The target was a KH type-2 domain-containing protein from a Candidatus Woesearchaeota archaeon, possibly a single domain of it. Its site combined helix, strand and loop residues, including an acidic stretch and a run of tyrosines.

Target sequence: MVITLDNNSLRIMSFFKDKTGVTPSNIIINKTSYIFTVSKKDIQKAIGKNAQNIKFLQQKFKKNIIIFELGDDIETTISNFIFPVKLNSILKKGSTLSVLLSNPEDRVKLIRSPAKNTRNLKDVINHYYYNIRNIKLL

The starting binder was a nanobody (VHH): EVQLVESGGGLVQAGESLRLSCAASGSTDNILRMGWYRQPPGKQREGVAAITSNGYTTYAESVKGRFAISKANAKNTVYLQMNSLRPEDTAVYYCKVGGLTTSYWGQGTQVTVSS

Co-folded model of the target and the binder:
Amino acid sequence: MVITLDNNSLRIMSFFKDKTGVTPSNIIINKTSYIFTVSKKDIQKAIGKNAQNIKFLQQKFKKNIIIFELGDDIETTISNFIFPVKLNSILKKGSTLSVLLSNPEDRVKLIRSPAKNTRNLKDVINHYYYNIRNIKLL
Amino acid sequence: EVQLVESGGGLVQAGESLRLSCAASGSTDNILRMGWYRQPPGKQREGVAAITSNGYTTYAESVKGRFAISKANAKNTVYLQMNSLRPEDTAVYYCKVGGLTTSYWGQGTQVTVSS
Repeated sequence: MVITLDNNSLRIMSFFKDKTGVTPSNIIINKTSYIFTVSKKDIQKAIGKNAQNIKFLQQKFKKNIIIFELGDDIETTISNFIFPVKLNSILKKGSTLSVLLSNPEDRVKLIRSPAKNTRNLKDVINHYYYNIRNIKLL
Repeated sequence: EVQLVESGGGLVQAGESLRLSCAASGSTDNILRMGWYRQPPGKQREGVAAITSNGYTTYAESVKGRFAISKANAKNTVYLQMNSLRPEDTAVYYCKVGGLTTSYWGQGTQVTVSS
């Protein structure tokens, strides 16, 4: 199955490439954010020194910008998305995935973050993986 | 525990095709990504193609347009169709599957492409 991107998504991805020199493999668009999937080798180039590319793209698009890599399993994908917040463990019950952080105080960072938050994490997981409909932060 | 059975490797001439298969068995209800890696002679293992449970596919740049990954959900089986093979595609090909927290590797299957 091939994910089809619309003309608006392709335009945004082209601008991302022009600015960062990195072709993202995918974009997820929601009301607040553009979420770009890139390969591990390209992450630092895409972000730029001192996050300069993220800052520029945020100003240009008036959206939160997230750049992350898919992992080989869901735990790794979540760990990559929430970095630098550290993941302790996950537990799946039915279609709900519970996420426990290594430092409980970091929970506020994910709840209050405009970009790397649980709503955006849910969108990423729902986009890429079957049978996971809800994310619960413990 | 997940067990992986790979098949379909062999010796072929440049320009020919092969189809690799990897069947997963055991505790398979949480398999959420399946894919292929390869290790060319004397080189590090590299990613080739992967597919997520929602069907999102990724490919290494060197195989785009020539290789196609697909899956049969009912069989927990992933396939790699390798067309227009080149001598540089010679490698041991490894199936890899990922679930919630764990990834599993197959034993590998040799693909040799002679010029």

All structures and binding effects here were computed, not measured. Numbering is sequential along each chain and follows no antibody scheme.

Initially, the binder's CDR2 loop lay against target Y128, Y129 and Y130, while CDR3 ran along I74 and E75. Binder R33, Y37 and K96 converged on target D72. Each step made one or more swaps in the parent sequence, the best design up to that point.

## Step 1: R33E+Y56R+S103L

With R33E+Y56R+S103L in place, the binder was predicted to fall far short of the parent sequence. Binder R33 had formed a salt bridge with target D72, Y56 had rested on a partly hydrophobic patch, and S103 had only grazed the target. The variant could not be placed reliably. Repulsion between E33 and target D72 was plausible, but no single swap could be blamed.

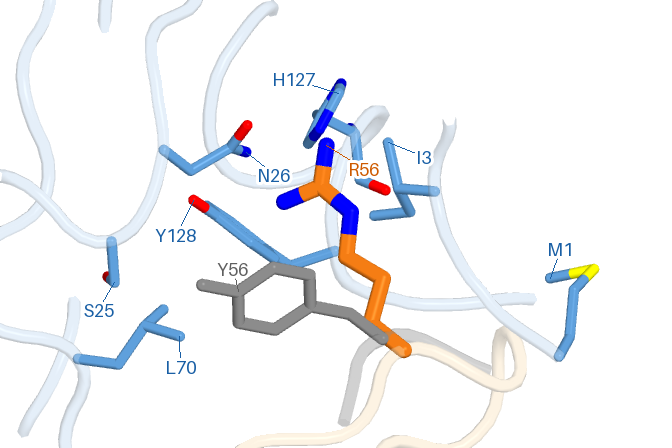
Y56R, overlaid on the earlier pose near target I3, L70 and Y128, with the old side chain gray, the new one orange and target residues blue. These views use one predicted model apiece and draw its polar contacts as dashes; some don't hold up in repeat predictions, and the text doesn't count them.

## Step 2: Y56S

For predicted binding, Y56S was harmful. The binder's tyrosine had packed against target I3, N26, L70 and Y128 and hydrogen-bonded to S25. No dependable pose emerged for serine, which kept a hydroxyl but was probably too short to cover this patch.

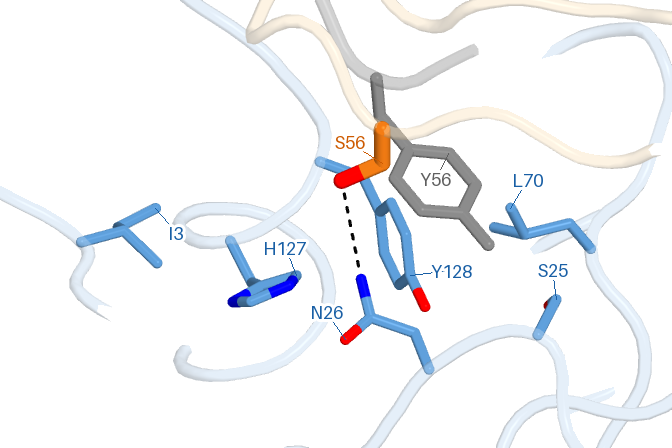
Y56S beside target I3, S25, N26, L70 and Y128.

## Step 3: L32A+G98Y+T101L

Engineered into the parent sequence, L32A+G98Y+T101L greatly loosened modelled binding. Binder L32 had contacted target I74 and Y129, G98 had brushed D72 and D73, and T101 had met E75 and I90. The new arrangement was uncertain. Lost packing at position 32 or crowding at 98 might have contributed.

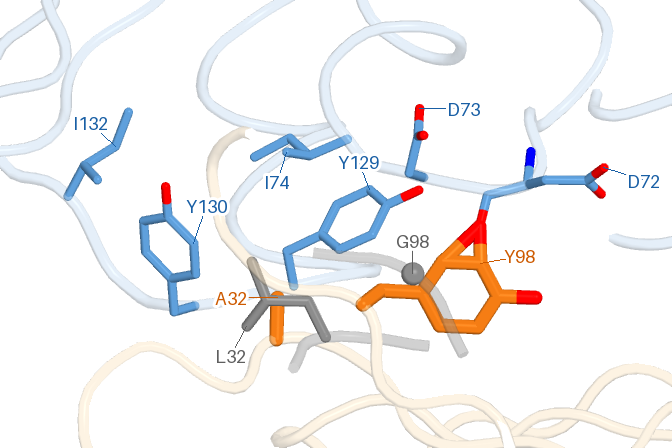
L32A and G98Y near target D72, D73, I74 and Y129.

## Step 4: R33Y

Swapping in R33Y left a much weaker predicted binder. In CDR1, arginine had paired with target D72 and hydrogen-bonded to the G71 backbone. The variant had no trustworthy pose, but a neutral ring presumably could not replace that charge pairing.

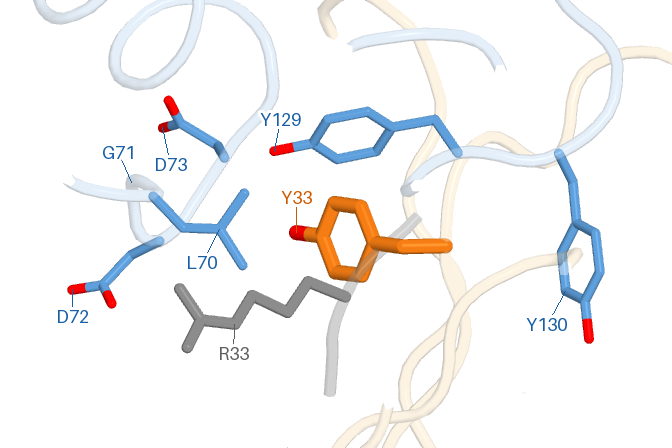
R33Y beside target L70, G71 and D72.

## Step 5: L100G

The L100G variant's computed engagement with the target faded sharply. In CDR3, L100 had made backbone hydrogen bonds to target I74 and E75 and leaned on K92. Glycine's contacts could not be established. It retained the backbone groups, so lost packing or added loop flexibility seemed the likely cost.

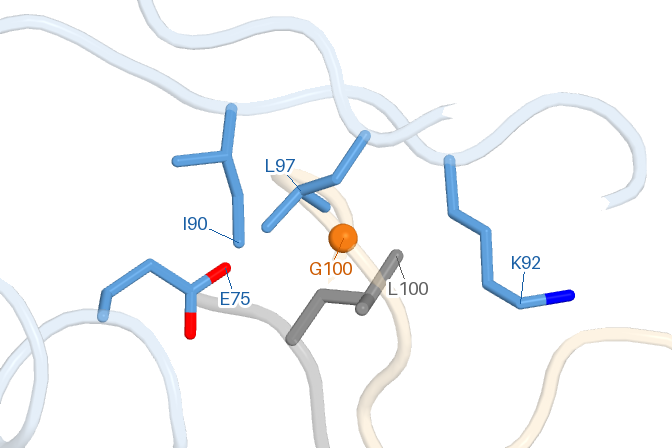
L100G near target E75, I90, K92 and L97.

## Step 6: L100D

With L100D in place, the modelled binder appeared to underperform the parent sequence badly. Aspartate might have paired with target K92, which leucine had touched, but no reliable complex supported this. A carboxylate probably suited the nonpolar surroundings of target I74 and I90 poorly.

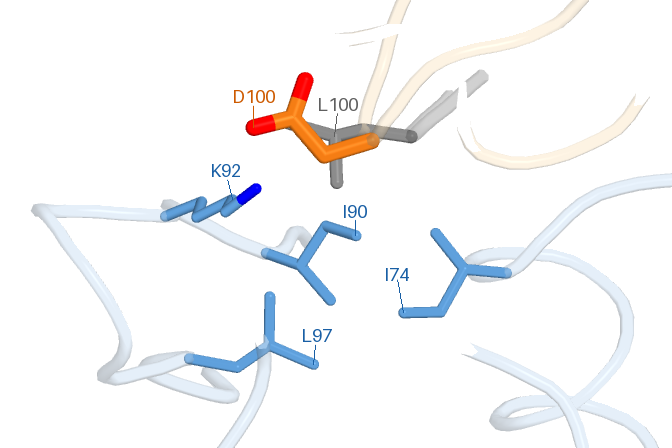
L100D among target I74, I90, K92 and L97.

## Step 7: T52L

For binding to the target, T52L was predicted to be detrimental. Binder T52 had both packed against target Y128 and hydrogen-bonded to its backbone. Leucine's placement was unresolved, but its extra bulk and lack of a hydroxyl may have disturbed this close CDR2 contact. The starting design remained the parent sequence.

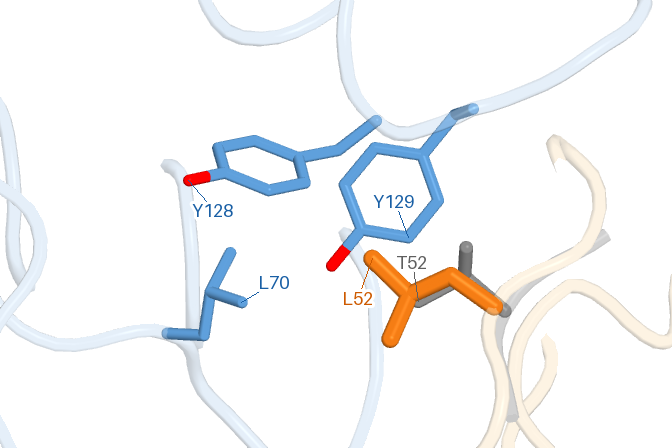
T52L beside target L70, Y128 and Y129.

## Step 8: Y56F

Built into the parent sequence, Y56F tightened predicted binding. The binder's ring still lay against target I3, N26, L70 and Y128, while packing against S25 replaced the hydrogen bonds to it. Together with Y56S, this suggested that the patch rewarded the ring and had little use for the hydroxyl, perhaps because burying a polar group means stripping away its water. Y56F was carried forward.

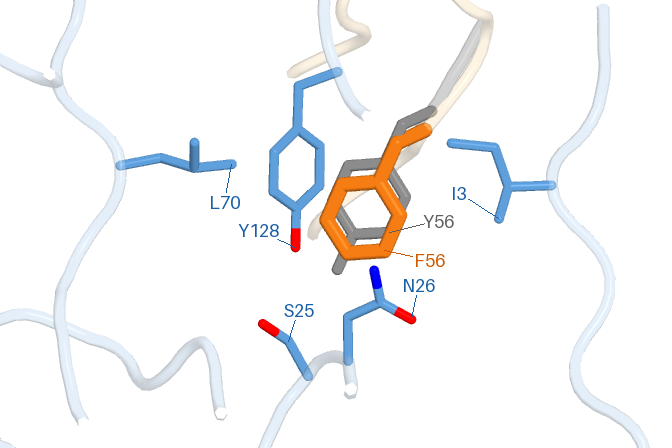
Y56F among target I3, S25, N26, L70 and Y128.

## Step 9: L32N+S53I+L100R

With L32N+S53I+L100R swapped in, the binder ended up far weaker in the prediction. Binder L32 had packed against target I74 and Y129, S53 had hydrogen-bonded to the Y130 backbone, and L100 had touched K92. No clear pose resulted. Trading two leucines for polar residues, one positive and near a target lysine, may have hurt, although the effects could not be separated.

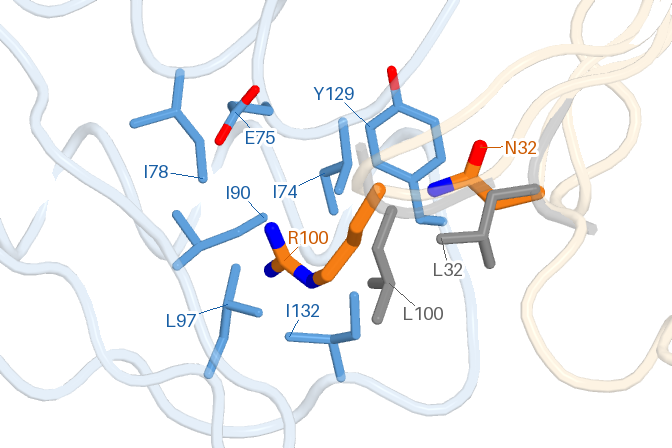
L100R and L32N, overlaid on the earlier pose near target I74, E75, I90 and Y129.

## Step 10: R33L

The R33L variant's predicted engagement fell steeply. In this parent sequence, binder R33 had contacted target D72 and donated a hydrogen bond to the G71 backbone. Leucine, like tyrosine before it, gave no settled pose, suggesting that bulk could not substitute for a positive hydrogen-bond donor.

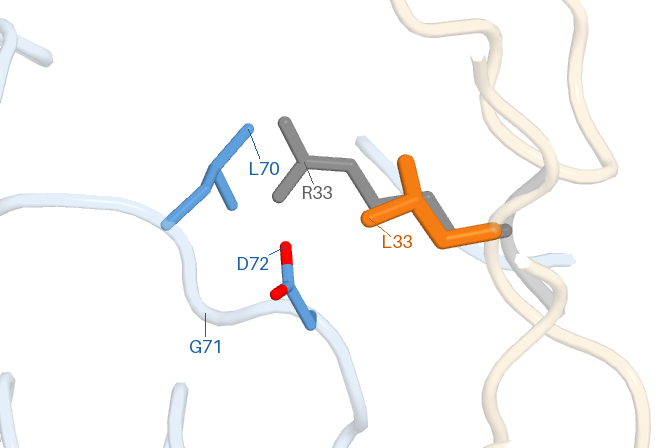
R33L, overlaid on the earlier pose beside target L70, G71 and D72.

## Step 11: G99L

With G99L in place, the binder was expected to underperform the parent sequence. The backbone hydrogen bond to target I74 survived, and binder L100 even gained contact with target I90. The contacts therefore did not explain the loss. Glycine was retained.

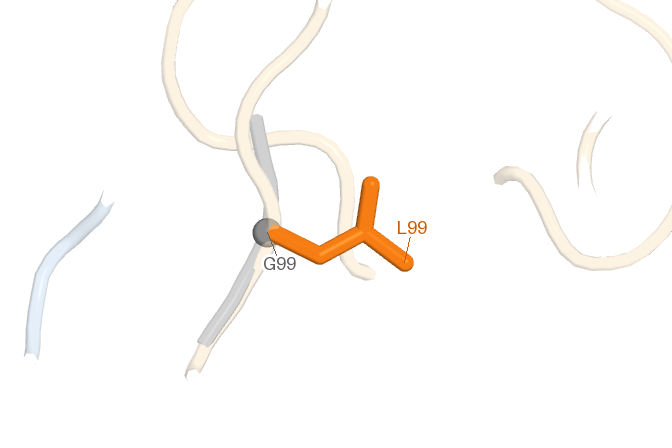
G99L, with no target residue close enough to be drawn.

## Step 12: L32F

For modelled binding, L32F was highly beneficial. Leucine had reached target I74 and Y129 from CDR1, and phenylalanine added K92 and Y130. The larger ring probably filled this space more completely.

Elsewhere, binder R33 gained a hydrogen bond to the target L70 backbone, and binder L100 met target I90. Binder S53 and N54 lost their hydrogen bonds to target Y130, with S53 leaving that residue to bond to the Y129 backbone. L32F joined Y56F in the parent sequence.

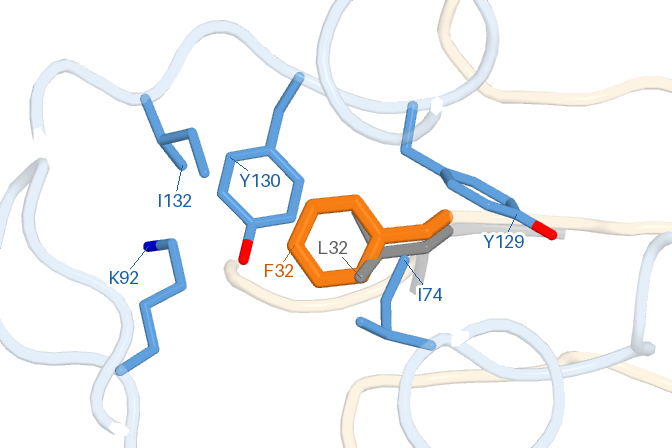
L32F among target I74, K92, Y129 and Y130.

## Step 13: L100I+T101S+S103I

Introduced together, L100I+T101S+S103I tightened computed binding. Binder I100 kept the backbone bonds to target I74 and E75 and the packing with I90 and K92, though it no longer packed against I74. Binder S101 still touched target E75 but lost I90. Binder I103 exchanged serine's hydrogen bond to target D73 for packing against D72 and D73, and binder S53 lost its bond to target Y129.

CDR3 may have fitted better overall, but no swap could be credited alone. All three were carried forward.

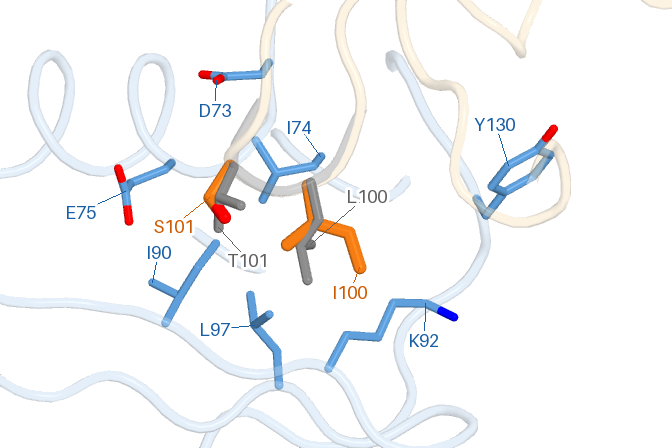
L100I and T101S near target I74, E75, I90 and K92.

## Step 14: F32L

Swapping in F32L produced a much weaker predicted binder. Leucine kept contact with target I74 and Y129 but lost K92 and Y130, and binder R33 stopped packing against target L70. Binder S53 and N54 regained their hydrogen bonds to the target Y130 backbone, which apparently counted for less than the ring's packing. F32 stayed.

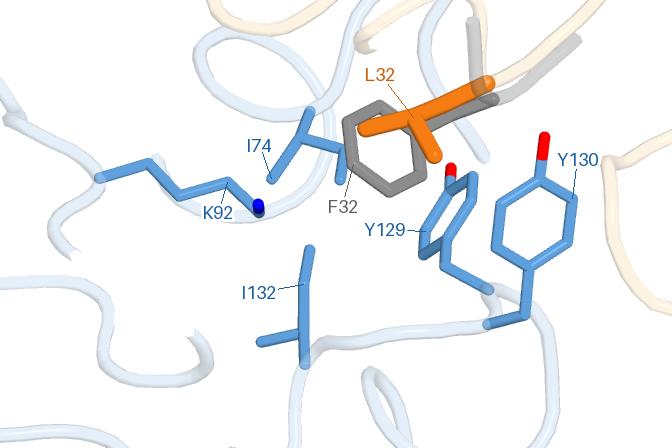
F32L among target I74, K92, Y129 and Y130.

## Step 15: D29N+I31R+G98N

The D29N+I31R+G98N variant's modelled engagement faded greatly. Binder D29 and I31 had only skimmed target Y130, as G98 had D72 and D73. These light contacts did not explain the loss, and the variant's pose was uncertain. Altered loop shape was one possibility. The swaps were dropped.

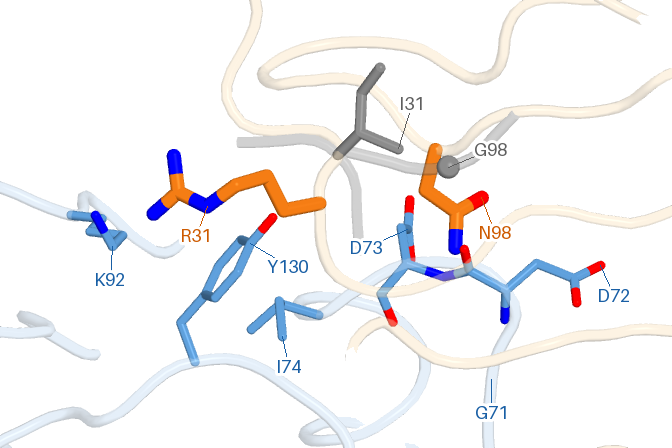
G98N and I31R, overlaid on the earlier pose near target D72, D73 and Y130.

## What the target wanted

The best design carried L32F+Y56F+L100I+T101S+S103I and was predicted to bind far better than the start, through a confidently modelled interface.

Final sequence: EVQLVESGGGLVQAGESLRLSCAASGSTDNIFRMGWYRQPPGKQREGVAAITSNGFTTYAESVKGRFAISKANAKNTVYLQMNSLRPEDTAVYYCKVGGISTIYWGQGTQVTVSS

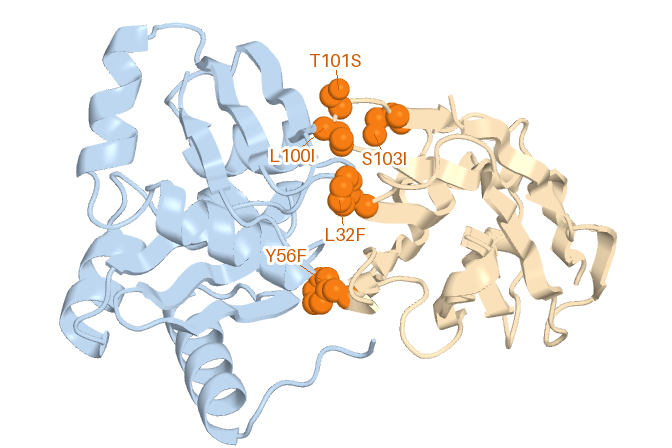
The final complex, with the target pale blue, the binder pale orange and side chains that differ from the start as orange spheres.

The predictions favored phenylalanine at two binder positions: 32, against target I74, K92, Y129 and Y130, and 56, on the patch around I3, L70 and Y128. They favored arginine at binder position 33, which joined Y37 and K96 around target D72. Small polar binder residues T52 and N54 bonded to the backbone around target Y128, although N54, like Y37 and K96, was never varied. In CDR3, binder positions 99 and 100 paired with the target backbone, with glycine preferred at 99 and a branched hydrophobic residue at 100. S101 and I103 were supported only in combination with I100.

The predictions argued against removing the binder's positive charge at 33, shrinking 32 or 56, placing leucine at 52 or 99, and putting glycine or aspartate at 100. Both variants that replaced G98 also fared much worse, but each carried other swaps, so the case for keeping that glycine remained tentative.